The target is a PAS domain-containing protein from the bacterium Thalassobaculum; the sequence used here may be one domain of a longer chain. PAS domains are widespread sensory modules.

Target sequence: MPAPKQSDFELNWTIAREASLGPGDESALLAEANRRLFRRWMAAGRGEWMVPRDAFDVVELGSVIGSLCVYDRDEAADDYLCRVFGGAVVADLGVDMTGQYMSSYPAQLGDAVRRGYDTARTSRWPYVSTHLLIRSERDDFYRREDGRVLHEKLILPVTRSGRGIDCFITHVARLPADALRGVFPIADAGPSGVA

The binder is a minibinder of 79 residues, folded as three helices. Starting sequence: MKSRLFFHFTNKLREALKKFKKKRSDSGSREADDEDDIREFMDELLEIFEEFANSDDPDDEDVRKLRDLLQFIKFLYDV

Predicted complex (target, then binder):
Amino acid sequence: MPAPKQSDFELNWTIAREASLGPGDESALLAEANRRLFRRWMAAGRGEWMVPRDAFDVVELGSVIGSLCVYDRDEAADDYLCRVFGGAVVADLGVDMTGQYMSSYPAQLGDAVRRGYDTARTSRWPYVSTHLLIRSERDDFYRREDGRVLHEKLILPVTRSGRGIDCFITHVARLPADALRGVFPIADAGPSGVA
Amino acid sequence: MKSRLFFHFTNKLREALKKFKKKRSDSGSREADDEDDIREFMDELLEIFEEFANSDDPDDEDVRKLRDLLQFIKFLYDV
Repeated sequence: MPAPKQSDFELNWTIAREASLGPGDESALLAEANRRLFRRWMAAGRGEWMVPRDAFDVVELGSVIGSLCVYDRDEAADDYLCRVFGGAVVADLGVDMTGQYMSSYPAQLGDAVRRGYDTARTSRWPYVSTHLLIRSERDDFYRREDGRVLHEKLILPVTRSGRGIDCFITHVARLPADALRGVFPIADAGPSGVA
Repeated sequence: MKSRLFFHFTNKLREALKKFKKKRSDSGSREADDEDDIREFMDELLEIFEEFANSDDPDDEDVRKLRDLLQFIKFLYDV
């Protein structure tokens, strides 16, 4: 995959909502695919707080593979290594993080992205955030109201080693344009470039 | 039809995964045997991907889906 160009990082990115999830919180998820994945995560734990990575096989995830991001924890680097970065996420964000450390994210994204993974790692529970993105003007595949893309991102902490949370399966669900109506009011920011 | 070709390739992938899961389940294999099974499985997936990529009429969405599937499988099995 070619490295993203600098112009691809001109996306505006806003978090409308974020939370750790606990038992009974399935209904807090807006996307049905995220509800299904949360149910699977809960069932695989069976009252235990560490879900094995093997609970999520490609057969079970085939319908959402293109919207997955998977990170492995690197304790020595105090960082996260991207193992999977789905093509639909590449299209929406304008970056492909496959094989990159999370610390290499452009600064406008990096702290917010890392916060979700740090939170899921320490709580050992799933984490959800809802983001508004303004798409690159070079990509007209994702026309929505005024050119914006709305994501619900679900981070599922799992264990590869059995000794701790060391892997994070993330699903980035695209929400329909009307998902913001009456649920996540986003205050208007002043116009950019007033000067 | 593009959907027929994509359906055919996804069925080949599905069959390869079933074969791999059965082989692991039946063998009770040691770690070294698992690595050989994973390599053989990945070679089979690569053949399917190359056949699809060289077909007369793949669309970009289907190629992206197969790339994404291969990437995820490589992660799951550490290859």

The site on the target is a greasy patch with a charged rim. V58 and L61 lie on a helix, I65 on a loop, and L68, V70, V84 and C167 on strands. Around them sit the charged residues R53, D57, R83 and R160, and a glycine-rich stretch, G86 and G87. The binder covers this mostly with helix 3. Its F72 reaches into the greasy patch, F75 lies over R53, V70, R83, V84 and C167, and D68 hydrogen-bonds to the backbone of G87. From helix 1, K21 pairs with D57. Everything below, structures and outcomes alike, is computed; nothing has been measured at the bench.

The first mutant combines F72E and F75L, both on the binder's helix 3. I'd call the pair a clear loser for binding the target, with predicted binding far worse than the starting design's. F72 touches V58, L61, I65, L68, V70 and V84 on the target, and F75 spans the neighboring strands. With both changed, neither residue has a reliably placed contact. A negative charge in a greasy pocket probably hurts, but the two mutations are not separated here. The starting design stays the best design so far.

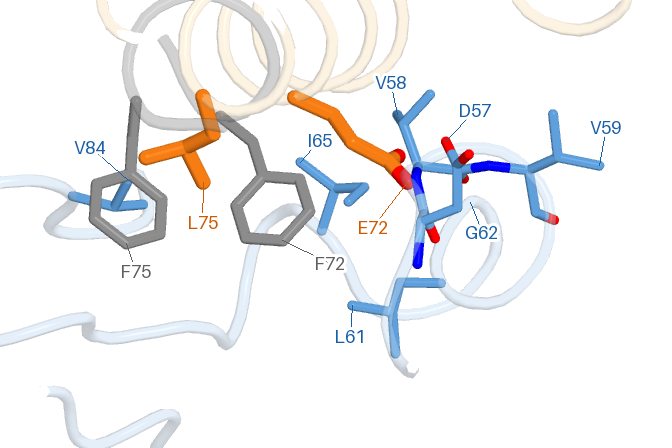
F72E and F75L laid onto the earlier design's pose, with the old side chains gray, the new ones orange, and target residues including V58, L61, I65 and V84 blue. Dashes in these pictures mark polar contacts in a single prediction; the discussion ignores those that don't recur across predictions.

The next mutant carries L17T on helix 1 and L76Y on helix 3. It would seem that the pair leaves predicted affinity for the target about where it was. T17 still touches the target's V58, as L17 does. Y76 keeps L76's contacts with R53 and D57 and adds D54, including a hydrogen bond to its backbone, while F75 loses its own backbone hydrogen bond to R53. The gain and the loss may offset each other. Neither mutation is carried forward.

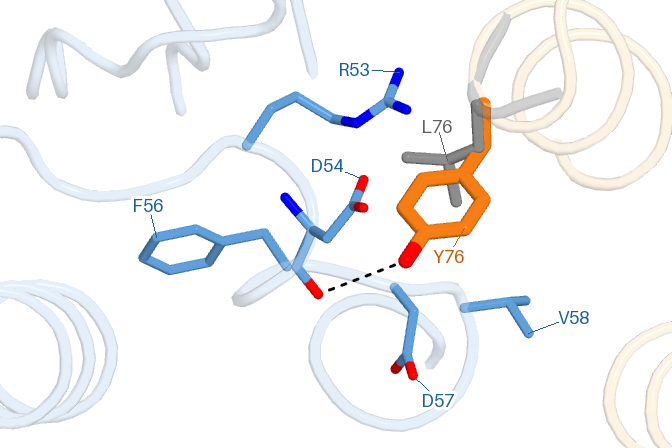
L76Y beside the target's R53, D54, F56, D57 and V58.

I73Q changes a helix 3 residue that rests against the target's V58. According to the structural model, I73Q decreases binding to the target. The contact between I73 and V58 is greasy on both sides, and Q73 has no dependable contact to replace it. Glutamine's polar side chain is likely a poor partner for valine. I73 stays.

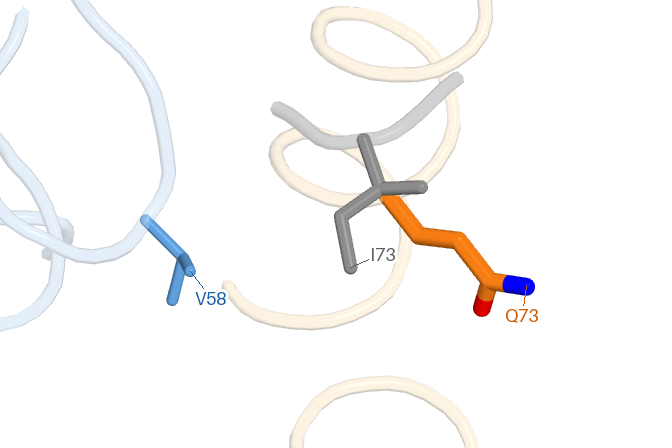
I73Q beside the target's V58.

L46Q sits on helix 2, away from the target. In this binder, L46Q boosts predicted binding, and it becomes part of the best design so far. Neither L46 nor Q46 has a steady contact with the target, and the one recorded change elsewhere is a loss, the salt bridge from the binder's D78 to R160. The contacts therefore don't explain the gain.

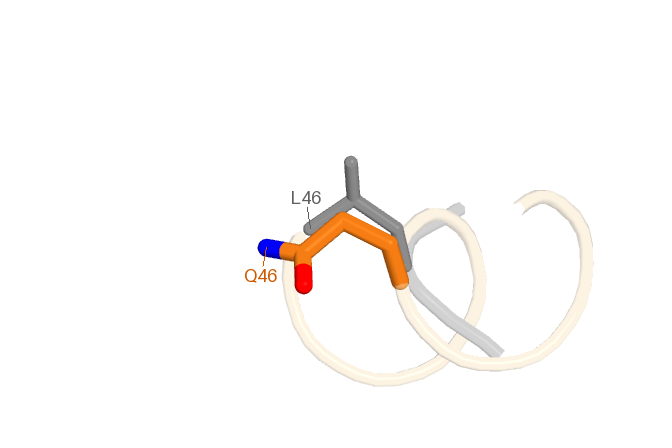
L46Q, with the old binder laid onto the new pose; no target residue is close enough to be drawn.

F72M returns to the center of helix 3's greasy face. The predicted effect of F72M on binding is detrimental. In the best design so far, F72 touches V58, L61, I65 and L68; M72 keeps only L61 and I65. D78 regains its salt bridge with R160, but that doesn't make up the difference. Methionine is greasy too, so the likely shortfall is the broad aromatic ring. F72 is kept.

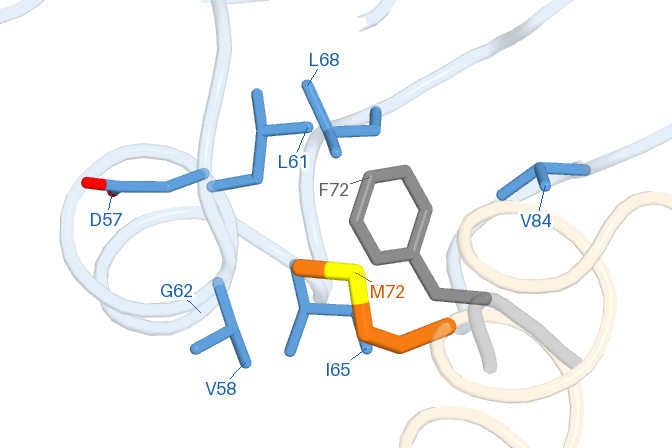
F72M among the target's V58, L61, I65, L68 and V84.

F75P places a proline near the end of helix 3. I'd call F75P a loser for binding the target, and a heavy one: predicted binding is far worse. F75 covers R53, V70, R83, V84, R160 and C167 and makes a backbone hydrogen bond to R53. P75 has no reliably placed contact with any of them. Proline fits poorly inside a helix and is smaller than phenylalanine, which probably costs the design this anchor. F75 remains.

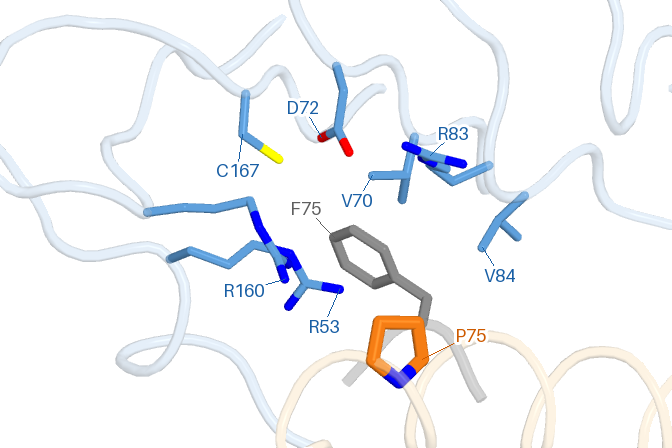
F75P facing the target's R53, V70, R83, V84, R160 and C167.

This mutant pairs L69F with F72I, both on helix 3. It would seem that the two together leave predicted affinity for the target lower. F69 touches I65 just as L69 does. I72 holds L61, I65 and L68 and picks up V84, but loses V58. Nearby, L76 trades D57 for L61, and D78 forms a salt bridge with R53. Losing the ring at 72 may be part of the cost, though the pair doesn't show which mutation is responsible. Both are dropped.

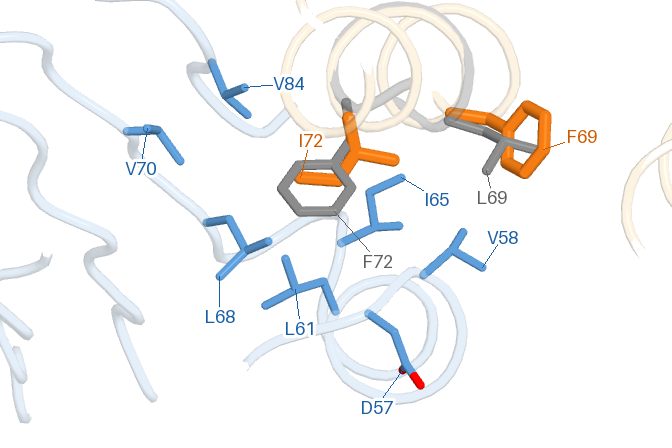
L69F and F72I with the target's V58, L61, I65, L68 and V84.

D68F swaps a small acid on helix 3 for a large ring. According to the structural model, D68F greatly decreases binding to the target. D68 sits against I65, G66 and G86 and hydrogen-bonds to the backbone of G87; F68 has no settled contact there. The ring is probably too bulky for this spot in the current pose. D68 stays for now.

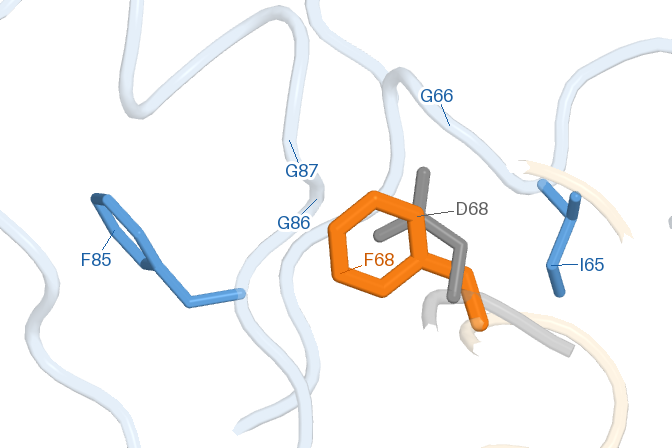
D68F beside the target's I65, G66, F85, G86 and G87.

L76A trims a helix 3 side chain that lies over R53 and D57. In this binder, L76A does not noticeably alter predicted binding. A76 keeps only a faint contact with R53, and the backbone hydrogen bond to R53 is gone, while F72 gains a contact with D57. Leucine's extra bulk seems to contribute little here. The best design so far keeps L76.

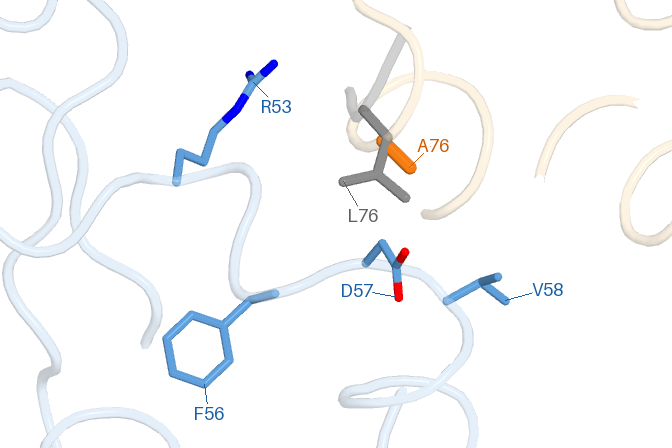
L76A near the target's R53, F56, D57 and V58.

The next mutant joins D68L and F75W on helix 3. The predicted effect of this pair on binding is strongly favorable, and both mutations are carried forward. W75 keeps the backbone hydrogen bond to R53 and the contacts with V70, R83 and C167, then adds I169 and a hydrogen bond to D72. L68 gives up D68's hydrogen bond to G87 and keeps I65. The whole binder also shifts: F6 now meets G62, T10 meets V59, and R14 pairs with D57, while R64 and R67 lose their contacts with G87, F85 and D96. Tryptophan's larger ring, which can also hydrogen-bond, plausibly helps, but the pair doesn't divide the credit.

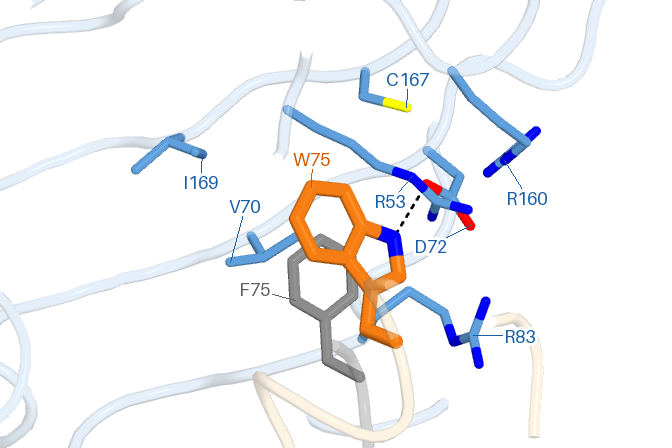
F75W with the target's R53, V70, D72, R83, C167 and I169.

K2L lies in the loop before helix 1. I'd call K2L neutral for binding the target, as predicted. K2 has no steady contact, and L2 gains one with S63. A greasy side chain against a small polar serine probably adds little. The mutation is not kept.

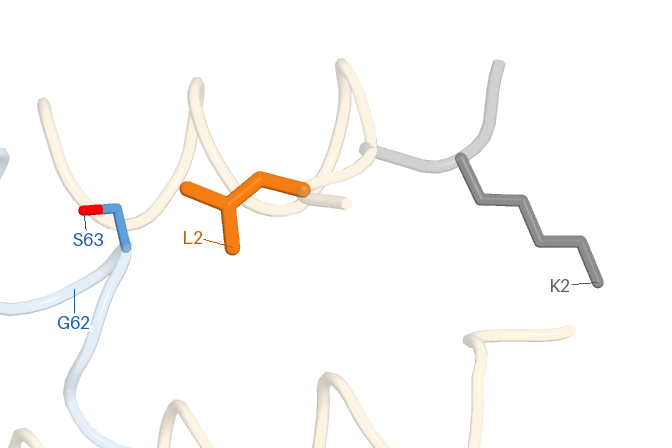
K2L near the target's G62 and S63, with the old binder laid onto the new pose.

F72Y adds a single hydroxyl to the ring at the center of helix 3. It would seem that F72Y leaves predicted affinity for the target lower. In the shifted pose, F72 touches L61, V70 and I169. Y72 hydrogen-bonds to the backbone of F56 and touches F56, L61, L68, V70 and V84, yet F6, T10 and R14 lose their contacts with G62, V59 and D57. K21 takes over the salt bridge with D57. The added polar group may disfavor the better pose. F72 stays.

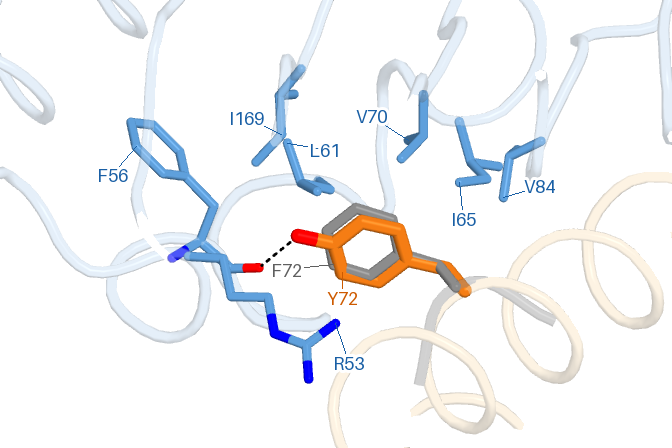
F72Y among the target's F56, L61, V70, V84 and I169.

F72H tries a smaller, more polar ring at the same position. According to the structural model, F72H decreases binding to the target. H72 hydrogen-bonds to the backbone of F56 and touches L61 and I65, but gives up V70 and I169. Again F6, T10 and R14 lose their partners, while L17, K21 and L76 move onto D57. A polar ring is likely a poor match for this greasy pocket. F72 is kept once more.

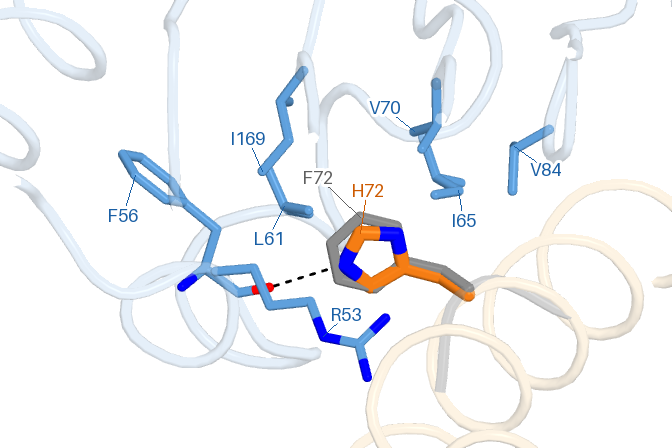
F72H among the target's F56, L61, I65, V70 and I169.

L76A comes back, now in the shifted pose, where L76 lies against R53 and D54. In this binder, L76A boosts predicted binding, and it joins the best design so far. A76 keeps the backbone hydrogen bond to R53. Next to it, Y77 gains a contact with D54 and a hydrogen bond to its backbone, and F72 gains L68. The smaller side chain may leave room for Y77, which would fit the different result in the earlier pose, where Y77 gained nothing.

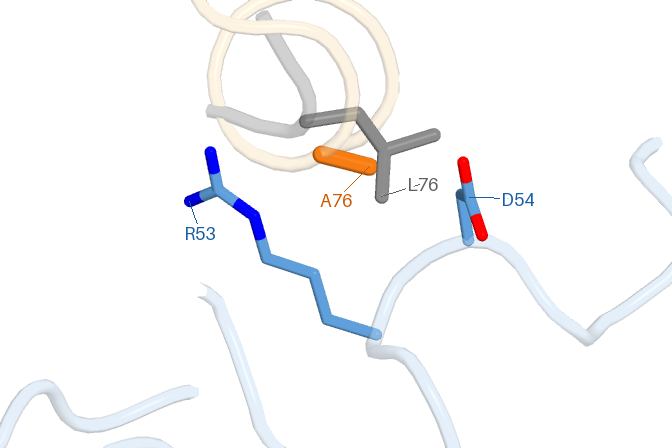
L76A beside the target's R53 and D54.

I38K sits on helix 2, off the interface. The predicted effect of I38K on binding is neutral. Neither side chain has a steady contact with the target; the only recorded change is that L13 on helix 1 now touches V58. With position 38 this far from the site, a small effect is unsurprising. I38 stays.

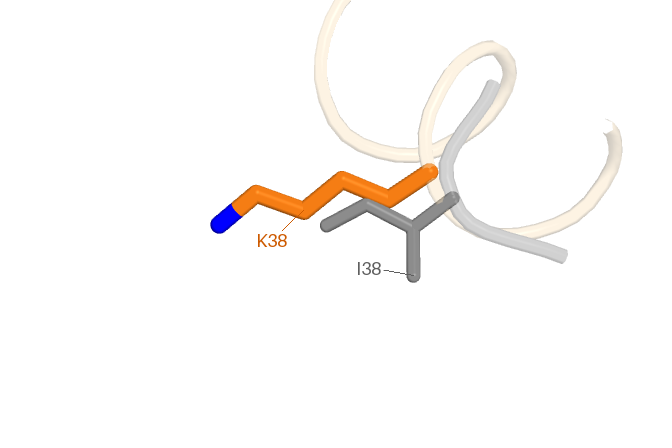
I38K on helix 2; no target residue is close enough to be drawn.

F6Y adds a hydroxyl to a helix 1 ring that rests on G62. I'd call F6Y neutral for binding the target, as predicted. Y6 keeps G62 and adds a hydrogen bond to its backbone, and F72 gains I65. The extra hydrogen bond may be offset by the cost of burying a polar group. F6 is retained.

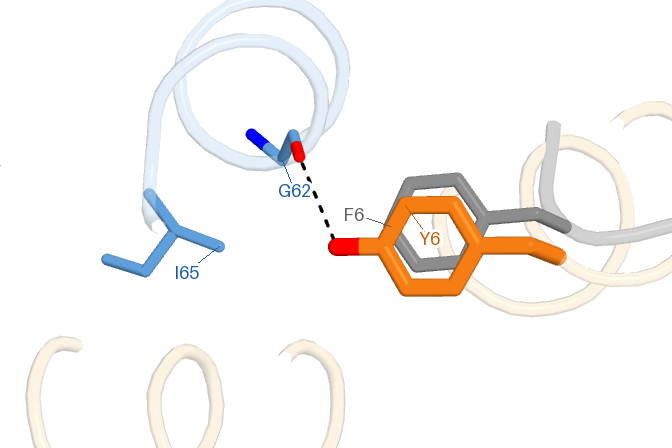
F6Y beside the target's G62 and I65.

The best design overall is therefore the starting sequence with L46Q, D68L, F75W and L76A, and its predicted binding is far better than the start's. Final sequence: MKSRLFFHFTNKLREALKKFKKKRSDSGSREADDEDDIREFMDELQEIFEEFANSDDPDDEDVRKLRLLLQFIKWAYDV

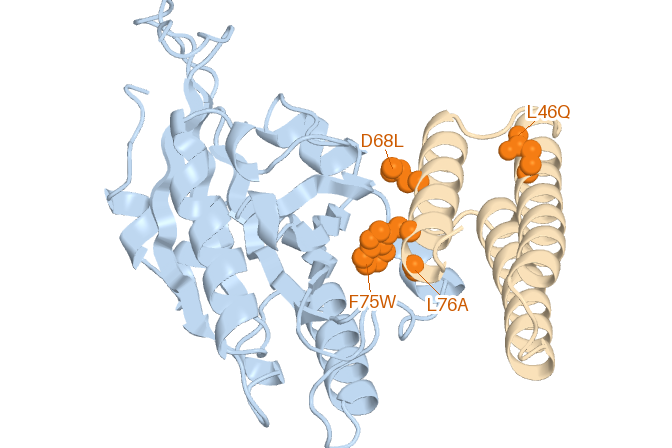
The whole final complex, target pale blue and binder pale orange, with the side chains that differ from the start as orange spheres.

What this target wants, as far as the predictions go, is a greasy helix 3 with a large aromatic at each of two positions. Position 72 favors phenylalanine, facing L61, L68, V70 and I169. Methionine, tyrosine and histidine each look worse there, and the mutants carrying isoleucine or glutamate do too, though those came with second mutations. Position 75 favors a big ring over R53, V70, R83, C167 and I169. Tryptophan appears in the largest gain, shared with D68L, while proline is strongly disfavored.

Around these two, position 73 favors isoleucine against V58 over glutamine. Position 68 accepts leucine beside I65 and G86 when tryptophan is at 75, but phenylalanine was strongly disfavored in the earlier pose. Position 76 favors a small alanine once the binder has shifted, with Y77 beside it reaching D54. On helix 1, F6, F7 and T10 cover G62 and V59, and tyrosine does about as well as phenylalanine at position 6.

Charge belongs at the rim: R14 pairs with D57, and D78 with R53. Such pairs look like support rather than a substitute for the greasy core, since several mutants gain a salt bridge and still rank worse. The predictions favor avoiding polar or charged side chains at 72 and 73, and proline at 75. They also favor judging a mutation by more than its own contacts: L46Q helps without touching the target, and L76A matters only after the pose changes.